Designing a minibinder against a serine/threonine protein kinase

The target is annotated as a serine/threonine protein kinase, and the sequence used here may be just one domain of it. Its site spans strand residues Ile44 to Ser47, Asp73 and Arg75, helical residues Gln10, Glu11, His54, Ser57 and Thr58, and loop residues including Arg15, Arg42, Arg50, Asn103 and Trp104.

Target sequence: MKLSQHFSRQEFACRCGCSQDTVDAELISVLEALHSAFNHQRIIIASGNRCMAHNASTGGVRTSQHLNSKAADIRIDRINPAAVATKLEELYPNQYGIGRYKNWTHIDVRASKARWER

The binder has 75 residues and meets the site with its second and third helices.

Starting binder: QNFSIRILERLLRRVRDPKFREMVEGILDYVRRRRATSSPAERAELSQKIRAVMEIALDYAAGLPPEARRLLRAA

Backbone model:
């Protein structure tokens, strides 16, 4: 089921197989804006929704926004994860959670600003 | 460009790293969906997603035993 021009619900499904695939509409809007900002380079959802059991098994904290369908761990084709995070910070300097990881970028639409690096 | 479900399932049995396993399970889901559709456009889109997640998993596997990268490349 398409949620927007470039994203389908299935891309955000919990990878443990539990079929939990809800996704916050604000997150989809952020990802579409990011898609436009990177000249329509493909955005890959490496992790979206996580049920409680899956979140625990991946080392996620109890307050993870992946539990609330508000977060995605993403890559953009041929773009360094650090550059993706920098662009998100430019677009949303005082909004959202943005996490910098070696192999992906975390974005979530939490109510307050958060920044971290792992 | 057929992706091996058997090798991907072997990866899930052999490699314990939870984040690597999450990515491989995502790849498996896309592979199964690709096999289930006859739409050429949908198959092409799924193939691109599979390759992209494989690339992420390969980069991540640099910190894992070499078997993880070797099997993933073979899939």
């Amino acid at each position: 089921m398409k949620l927007s021009q470039h994203f389908s619900r299935q891309e955000f499904a919990c990878r443990c197989g539990c079929s939990q695939d809800t996704v916050d509409a604000e997150l989809i809007s952020v990802l579409e804006a990011l898609h436009s900002a990177f000249n329509h380079q493909r955005i890959i959802i490496a992790s979206g929704n996580r049920c409680m059991a899956h979140n625990a098994s991946t080392g996620g904290v109890r307050t993870s926004q992946h539990l609330n369908s508000k977060a995605a761990d993403i890559r953009i084709d041929r773009i360094n994860p650090a550059a993706v995070a920098t662009k998100l910070e430019e677009l949303y300097p005082n909004q959202y959670g943005i996490g910098r990881y070696k192999n992906w970028t975390h974005i979530d639409v939490r109510a307050s600003k958060a920044r971290w690096e792992r | 460009q057929n992706f091996s479900i058997r090798i991907l399932e072997r990866l899930l049995r052999r490699v314990r790293d939870p984040k690597f396993r999450e990515m491989v399970e995502g790849i498996l889901d896309y592979v199964r969906r690709r096999r289930a559709t006859s739409s050429p456009a949908e198959r092409a889109e799924l193939s691109q997603k599979i390759r992209a997640v494989m690339e992420i998993a390969l980069d991540y596997a640099a910190g894992l035993p070499p078997e993880a990268r070797r099997l993933l490349r073979a899939a």

All structures and binding outcomes here are computer predictions, not measurements. Each candidate is made from the best design so far, called the reference, and compared with it. Substitutions always refer to the binder.

Where does Gln48→Asn, in the third helix, land relative to the reference? On par in predicted binding. Gln48 rests against the target's Arg42 and hydrogen-bonds to it. The shorter Asn keeps the contact but loses the bond, while binder Arg33 gains one to the target's Gln10. Either the lost bond matters little or the new one offsets it. The reference stays.

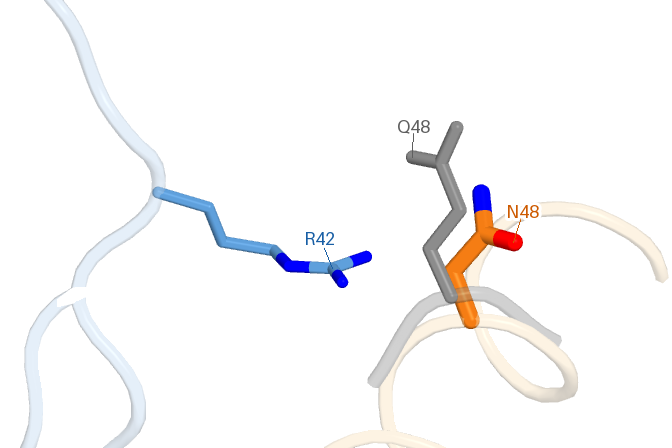
Gln48→Asn beside Arg42, with the old side chain gray, the new one orange and target residues blue. Here and below, any dashes link polar atoms that lie close in one sampled model; some don't hold up in repeat predictions, and the text doesn't count them.

Is Tyr60→Phe, in the third helix, something we would regret ordering? Not really; predicted binding is about unchanged. Tyr60 lies against the target's Asn103 and Trp104, and Phe keeps the ring without its hydroxyl. That suggests the hydroxyl is dispensable, though this candidate cannot be placed on the target with confidence. Tyr remains.

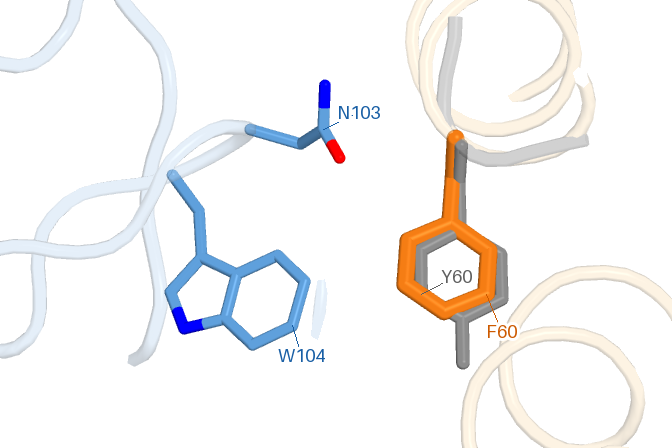
Tyr60→Phe with the target's Asn103 and Trp104.

Would Asp59→Asn, next door, bind more weakly or more strongly? More weakly, the prediction says. Asp59 forms a salt bridge with the target's Arg75. Asn has nearly the same shape but no charge, and the binding arrangement becomes uncertain, so the charge is probably what counts. Asp stays.

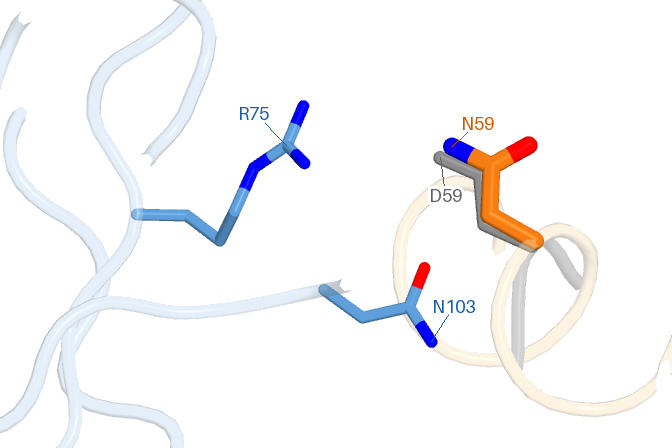
Asp59→Asn with the target's Arg75 and Asn103.

Does Lys19→Leu/Glu22→His/Ala52→Tyr/Ile56→Glu, across both interface helices, cost us anything? Yes, predicted binding drops, and the set is discarded. In the reference, Lys19 touches the target's Trp104, Glu22 makes polar bonds with Ser47, His54 and Arg50, and Ala52 and Ile56 cover Ile44. Removing Glu22's charge, crowding Ile44 or putting an acid beside it could each hurt. The new contacts are unresolved, and no single substitution can be blamed.

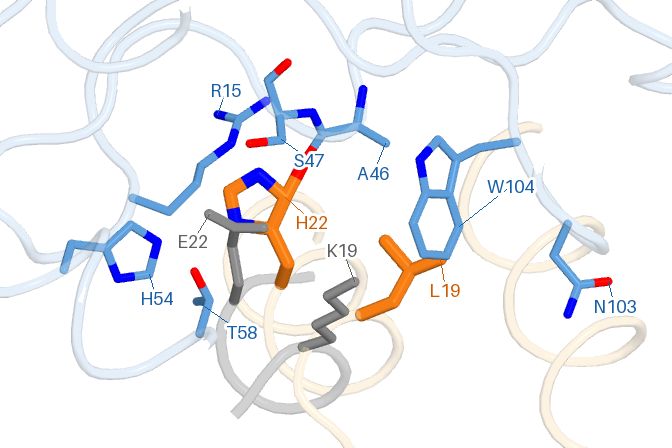
Glu22→His and Lys19→Leu with target residues including Arg15, Ser47, His54 and Trp104.

Is Lys49→Asn, in the third helix, beneficial, detrimental or neutral? Detrimental, as modelled. Lys49 lies against the target's Glu11 and forms a salt bridge with it. Asn is short and neutral, so it presumably offers neither the reach nor the attraction. No dependable complex emerges, and Lys stays.

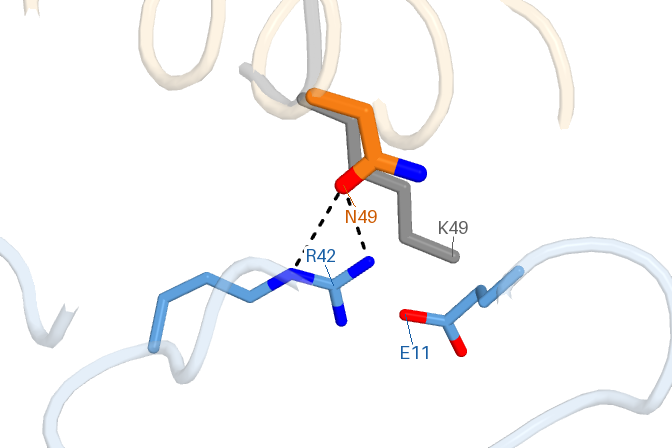
Lys49→Asn with the target's Glu11 and Arg42.

Where does Tyr60→Gln fall against the reference? Below it in predicted binding, so it is dropped. Its placement is uncertain, but the comparison with Phe is useful: keeping the ring is tolerated, while a flexible amide is not. The target's Asn103 and Trp104 seem to favor a broad aromatic face.

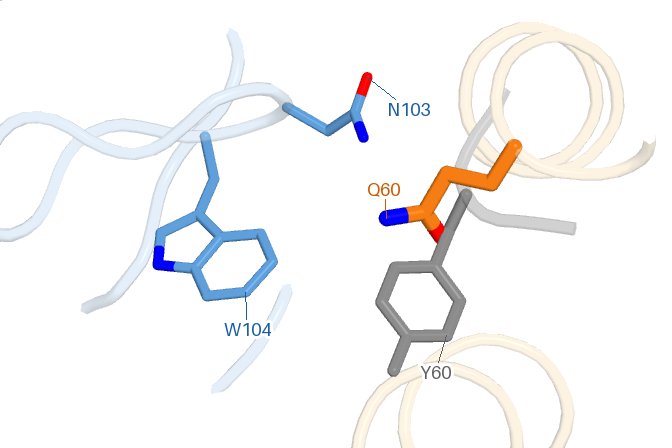
Tyr60→Gln with the target's Asn103 and Trp104.

Would we regret ordering Gly26→Asp, in the second helix? Probably; computed binding gets worse. Gly26 only grazes the target's Arg15. An acid might seem a natural partner for that arginine, but the candidate finds no convincing fit. One possibility is that a carboxylate here is too shielded from water and poorly placed to pair. The reference is unchanged.

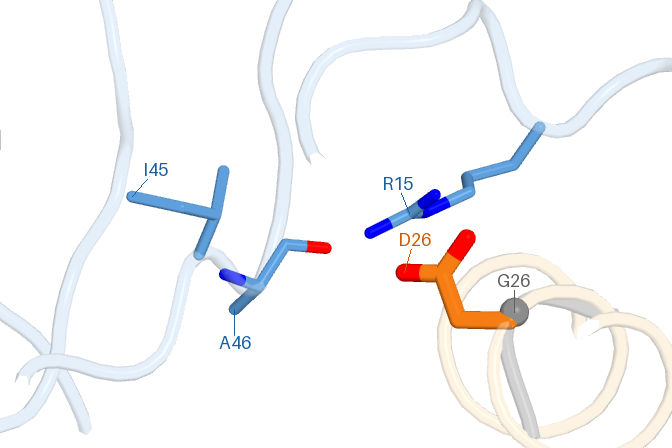
Gly26→Asp overlaid on the earlier design's pose, with the target's Arg15, Ile45 and Ala46.

Would Glu22→Lys, in the same helix, weaken or strengthen binding? Weaken it, according to the prediction. Glu22 rests on the target's Arg15 and His54, hydrogen-bonds to Ser47 and His54, and forms a salt bridge with Arg50. Lys cannot accept those hydrogen bonds and would bring positive charge near the arginines. That likely explains the loss, although its position is unresolved. Glu stays.

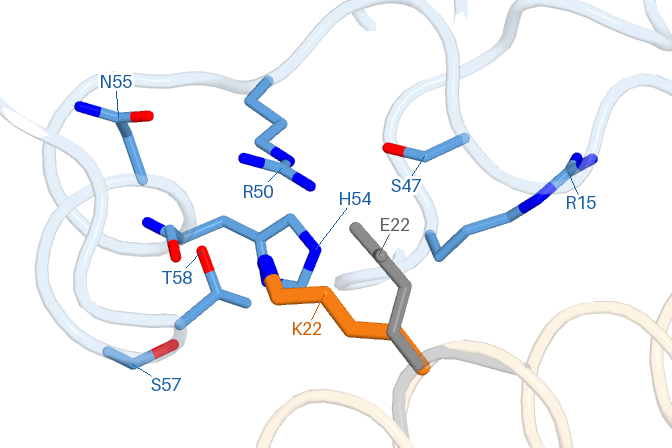
Glu22→Lys overlaid on the earlier design's pose, with target residues including Arg15, Ser47, Arg50 and His54.

Is there a cost to Glu22→Arg/Arg33→Tyr/Asp59→Ser/Tyr60→Phe? Yes, modelled binding suffers, and no reliable arrangement appears. The set removes the acids that pair with the target's Arg50 and Arg75, and replaces Arg33, which touches Gln10. Since Phe60 alone is tolerated, the lost acids are plausible causes, but their effects cannot be separated here. None is kept.

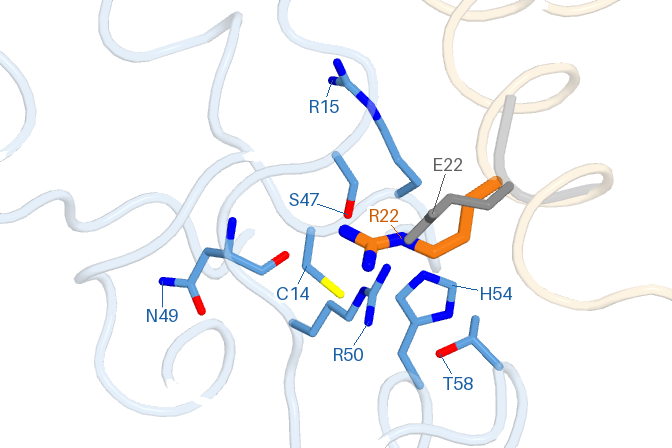
Glu22→Arg overlaid on the earlier design's pose, with target residues including Arg15, Ser47, Arg50 and His54.

Which word suits Ile56→Met, in the third helix: beneficial, detrimental or neutral? Beneficial for predicted binding. Ile56 contacts the target's Ile44 and Arg75, whereas Met contacts Ala46 and Arg75. Its longer, unbranched chain may settle better across the strands. The gain comes even though binder Pro18 leaves the target's Ser57 and binder Glu22 nears the like-charged Asp73. This candidate becomes the reference.

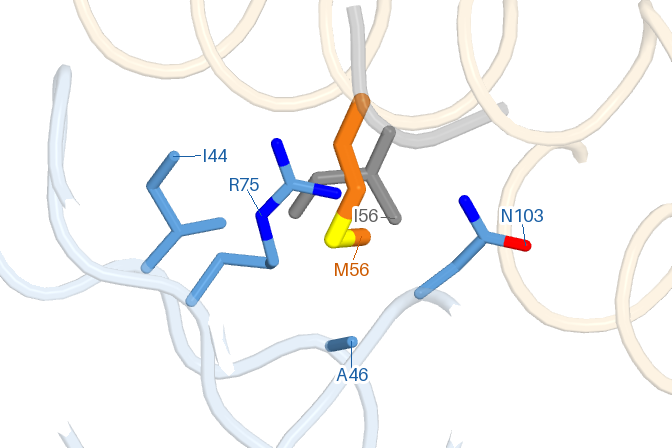
Ile56→Met with the target's Ile44, Ala46, Arg75 and Asn103.

Where does Leu8→Phe/Lys19→Arg/Gly26→Ala/Met56→Ala land? Below the reference in predicted binding, and it is set aside. Leu8, in the first helix, has no lasting target contact, and Gly26 just brushes Arg15. Lys19 now pairs with the target's Asp73, while Met56 covers Ala46 and Arg75. Shortening Met to Ala could leave a gap, but with the complex uncertain and the changes bundled, that is only a guess.

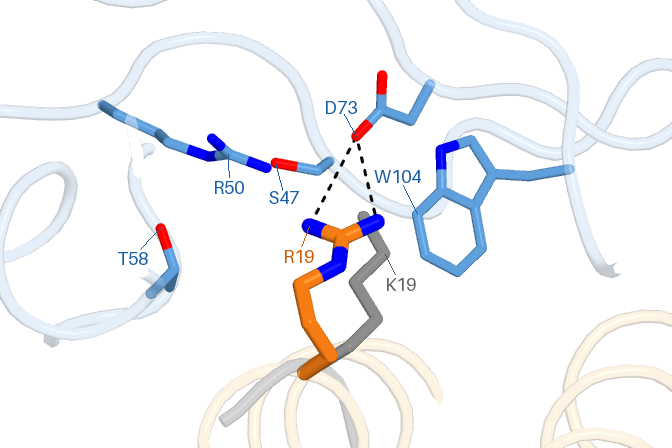
Lys19→Arg with the target's Ser47, Arg50, Thr58, Asp73 and Trp104.

Is Glu25→Val/Gly26→Val/Gln48→Met/Arg51→Ala an order we would regret? No, it improves predicted binding and becomes the reference. Val25 keeps the contact with the target's Arg15, and Val26 rests on Arg15 and Ala46, where Gly hardly reached. Met48 stays against Arg42, and position 51 has no stable contact before or after. Elsewhere, binder Glu45 gains a salt bridge to Arg42 and Pro18 regains Ser57, while Arg33 loses its firm contact with Gln10. Nonpolar filling at position 26 is an appealing explanation, especially given the Asp result, but the credit belongs to the whole set.

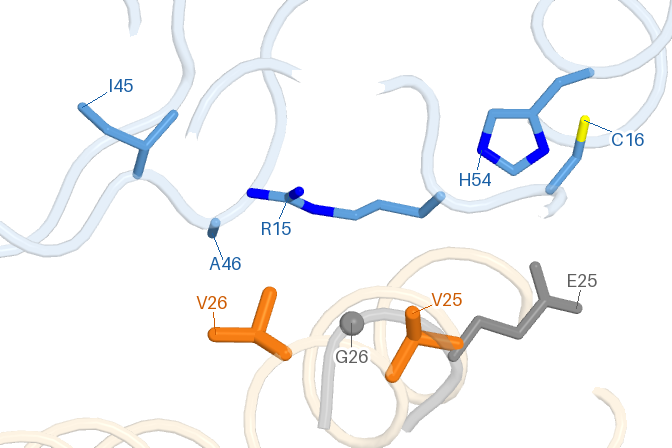
Gly26→Val and Glu25→Val with target residues including Arg15, Ala46 and His54.

Would Lys19→Arg alone, in the second helix, bind more weakly or more strongly? More strongly, by the prediction. Like Lys, Arg forms a salt bridge with the target's Asp73 and lies on Trp104, despite the positive Arg50 nearby. It also reaches Thr58, and binder Met56 picks up Trp104. The broad, flat guanidinium group probably fills this spot better. Arg19 joins the reference, showing that a member of a losing set can help when tested separately.

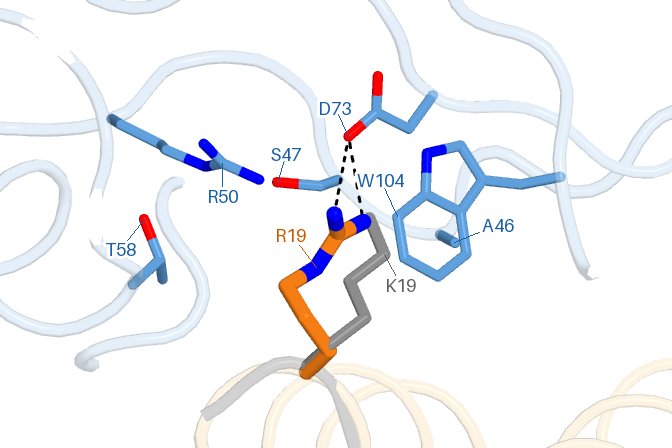
Lys19→Arg with target residues including Arg50, Thr58, Asp73 and Trp104.

Does Val53→Ala, in the third helix, cost any binding? No, it brings a predicted gain and is carried forward. Val53 presses on the target's Ile44, which Ala only skims. However, binder Met56 now trades Trp104 for Ile44, and binder Tyr30 gains a hydrogen bond to the target's Glu11. A smaller side chain may let its neighbors seat better, and Ala also suits helices better than Val.

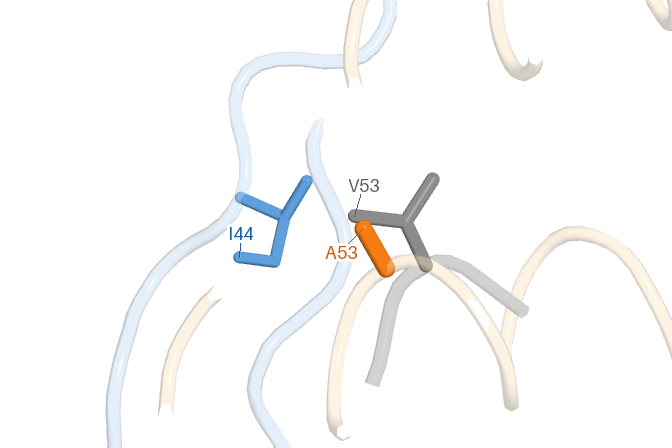
Val53→Ala beside the target's Ile44.

Is Arg19→Asp/Lys49→Gln/Ala52→Asp/Ala53→Val beneficial, detrimental or neutral? Detrimental, with a large predicted loss and no trustworthy complex. Asp19 would face the target's Asp73 with a like charge, Gln49 cannot form the salt bridge to Glu11, and Asp52 puts an acid where Ala touches Ile44 and Asp77. Val53 also undoes the previous gain. These penalties may add up, though their shares are unknown. The reference stands.

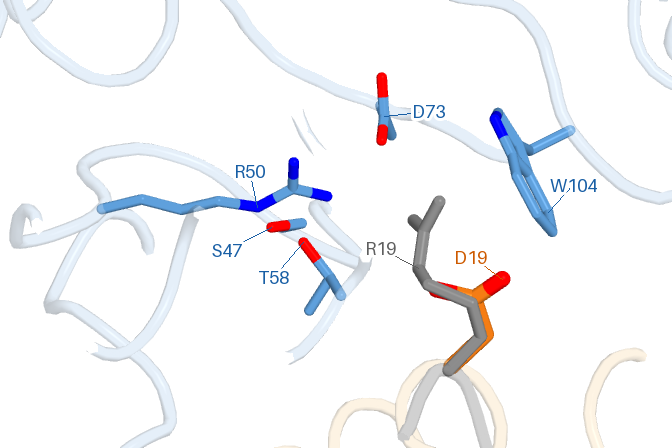
Arg19→Asp overlaid on the earlier design's pose, with target residues including Arg50, Asp73 and Trp104.

Where does Ser38→Arg, in a binder loop, land relative to the reference? About level in computed binding. Neither side chain makes a persistent target contact, so the added charge apparently has no partner. Binder Tyr30 loses its hydrogen bond to the target's Glu11, without a clear effect. Ser stays.

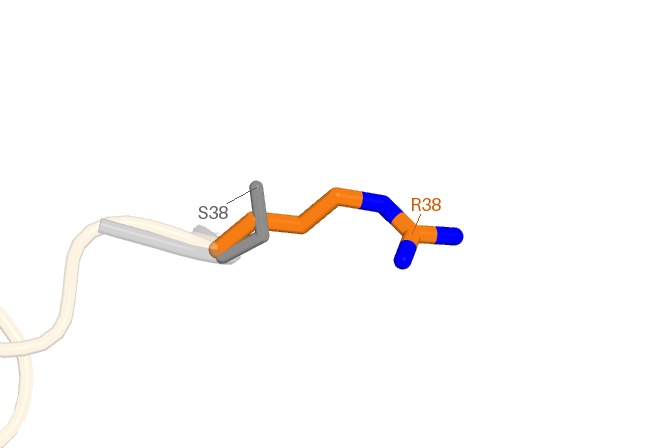
Ser38→Arg, with no target residue close enough to be drawn.

Would we regret ordering Arg33→Ala, in the second helix? No, predicted binding improves, and the substitution is kept. Arg33 by now only brushes the target's Ser8, Gln10 and Glu11, and Ala makes no regular contact. Yet binder Tyr30 now rests on Glu11, Lys49 hydrogen-bonds to the backbone of the target's His6, and Ala53 settles onto Ile44. Removing a long, loosely engaged side chain may allow a closer fit.

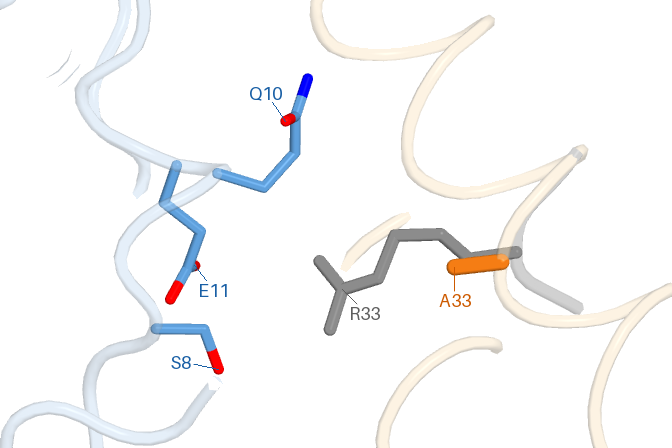
Arg33→Ala with the target's Ser8, Gln10 and Glu11.

That candidate is the best overall, with a confidently modelled interface and far better predicted binding than the start. It carries Lys19→Arg/Glu25→Val/Gly26→Val/Arg33→Ala/Gln48→Met/Arg51→Ala/Val53→Ala/Ile56→Met.

Final binder: QNFSIRILERLLRRVRDPRFREMVVVILDYVRARRATSSPAERAELSMKIAAAMEMALDYAAGLPPEARRLLRAA

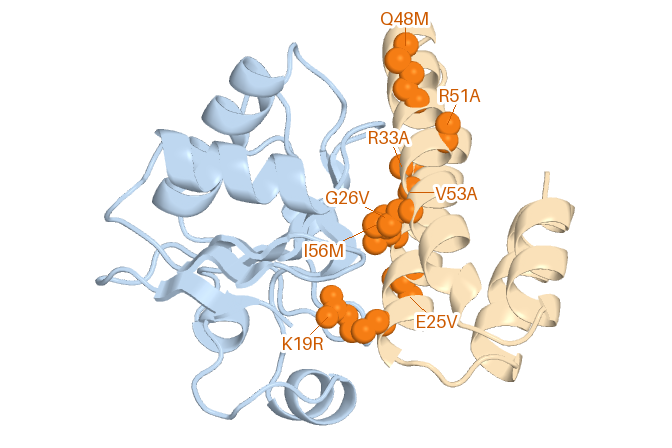
The final complex, with the target pale blue, the binder pale orange and side chains that differ from the start as orange spheres.

For this target, the predictions favor matched charges around a closely fitted nonpolar patch. The binder's Glu22 serves the target's Arg50, Ser47 and His54, Asp59 pairs with Arg75, and Lys49 pairs with Glu11. At position 19, Arg is preferred to Lys against the target's Asp73, Thr58 and Trp104, and position 60 appears to need an aromatic ring beside Asn103 and Trp104.

Over the target's Ile44 and Ala46, the predictions favor flexible Met at binder position 56 and small Ala at 53. Val25, Val26 and Met48 fit against the target's Arg15 and Arg42, though they are supported only as part of a set. At the edge, Ala is preferred to Arg at position 33. The changes to avoid are reversing the charge at 22, removing it at 49 or 59, placing Asp at 26 and losing the ring at 60. Acids at 19, 52 and 56 also look risky, but that evidence comes only from combined substitutions.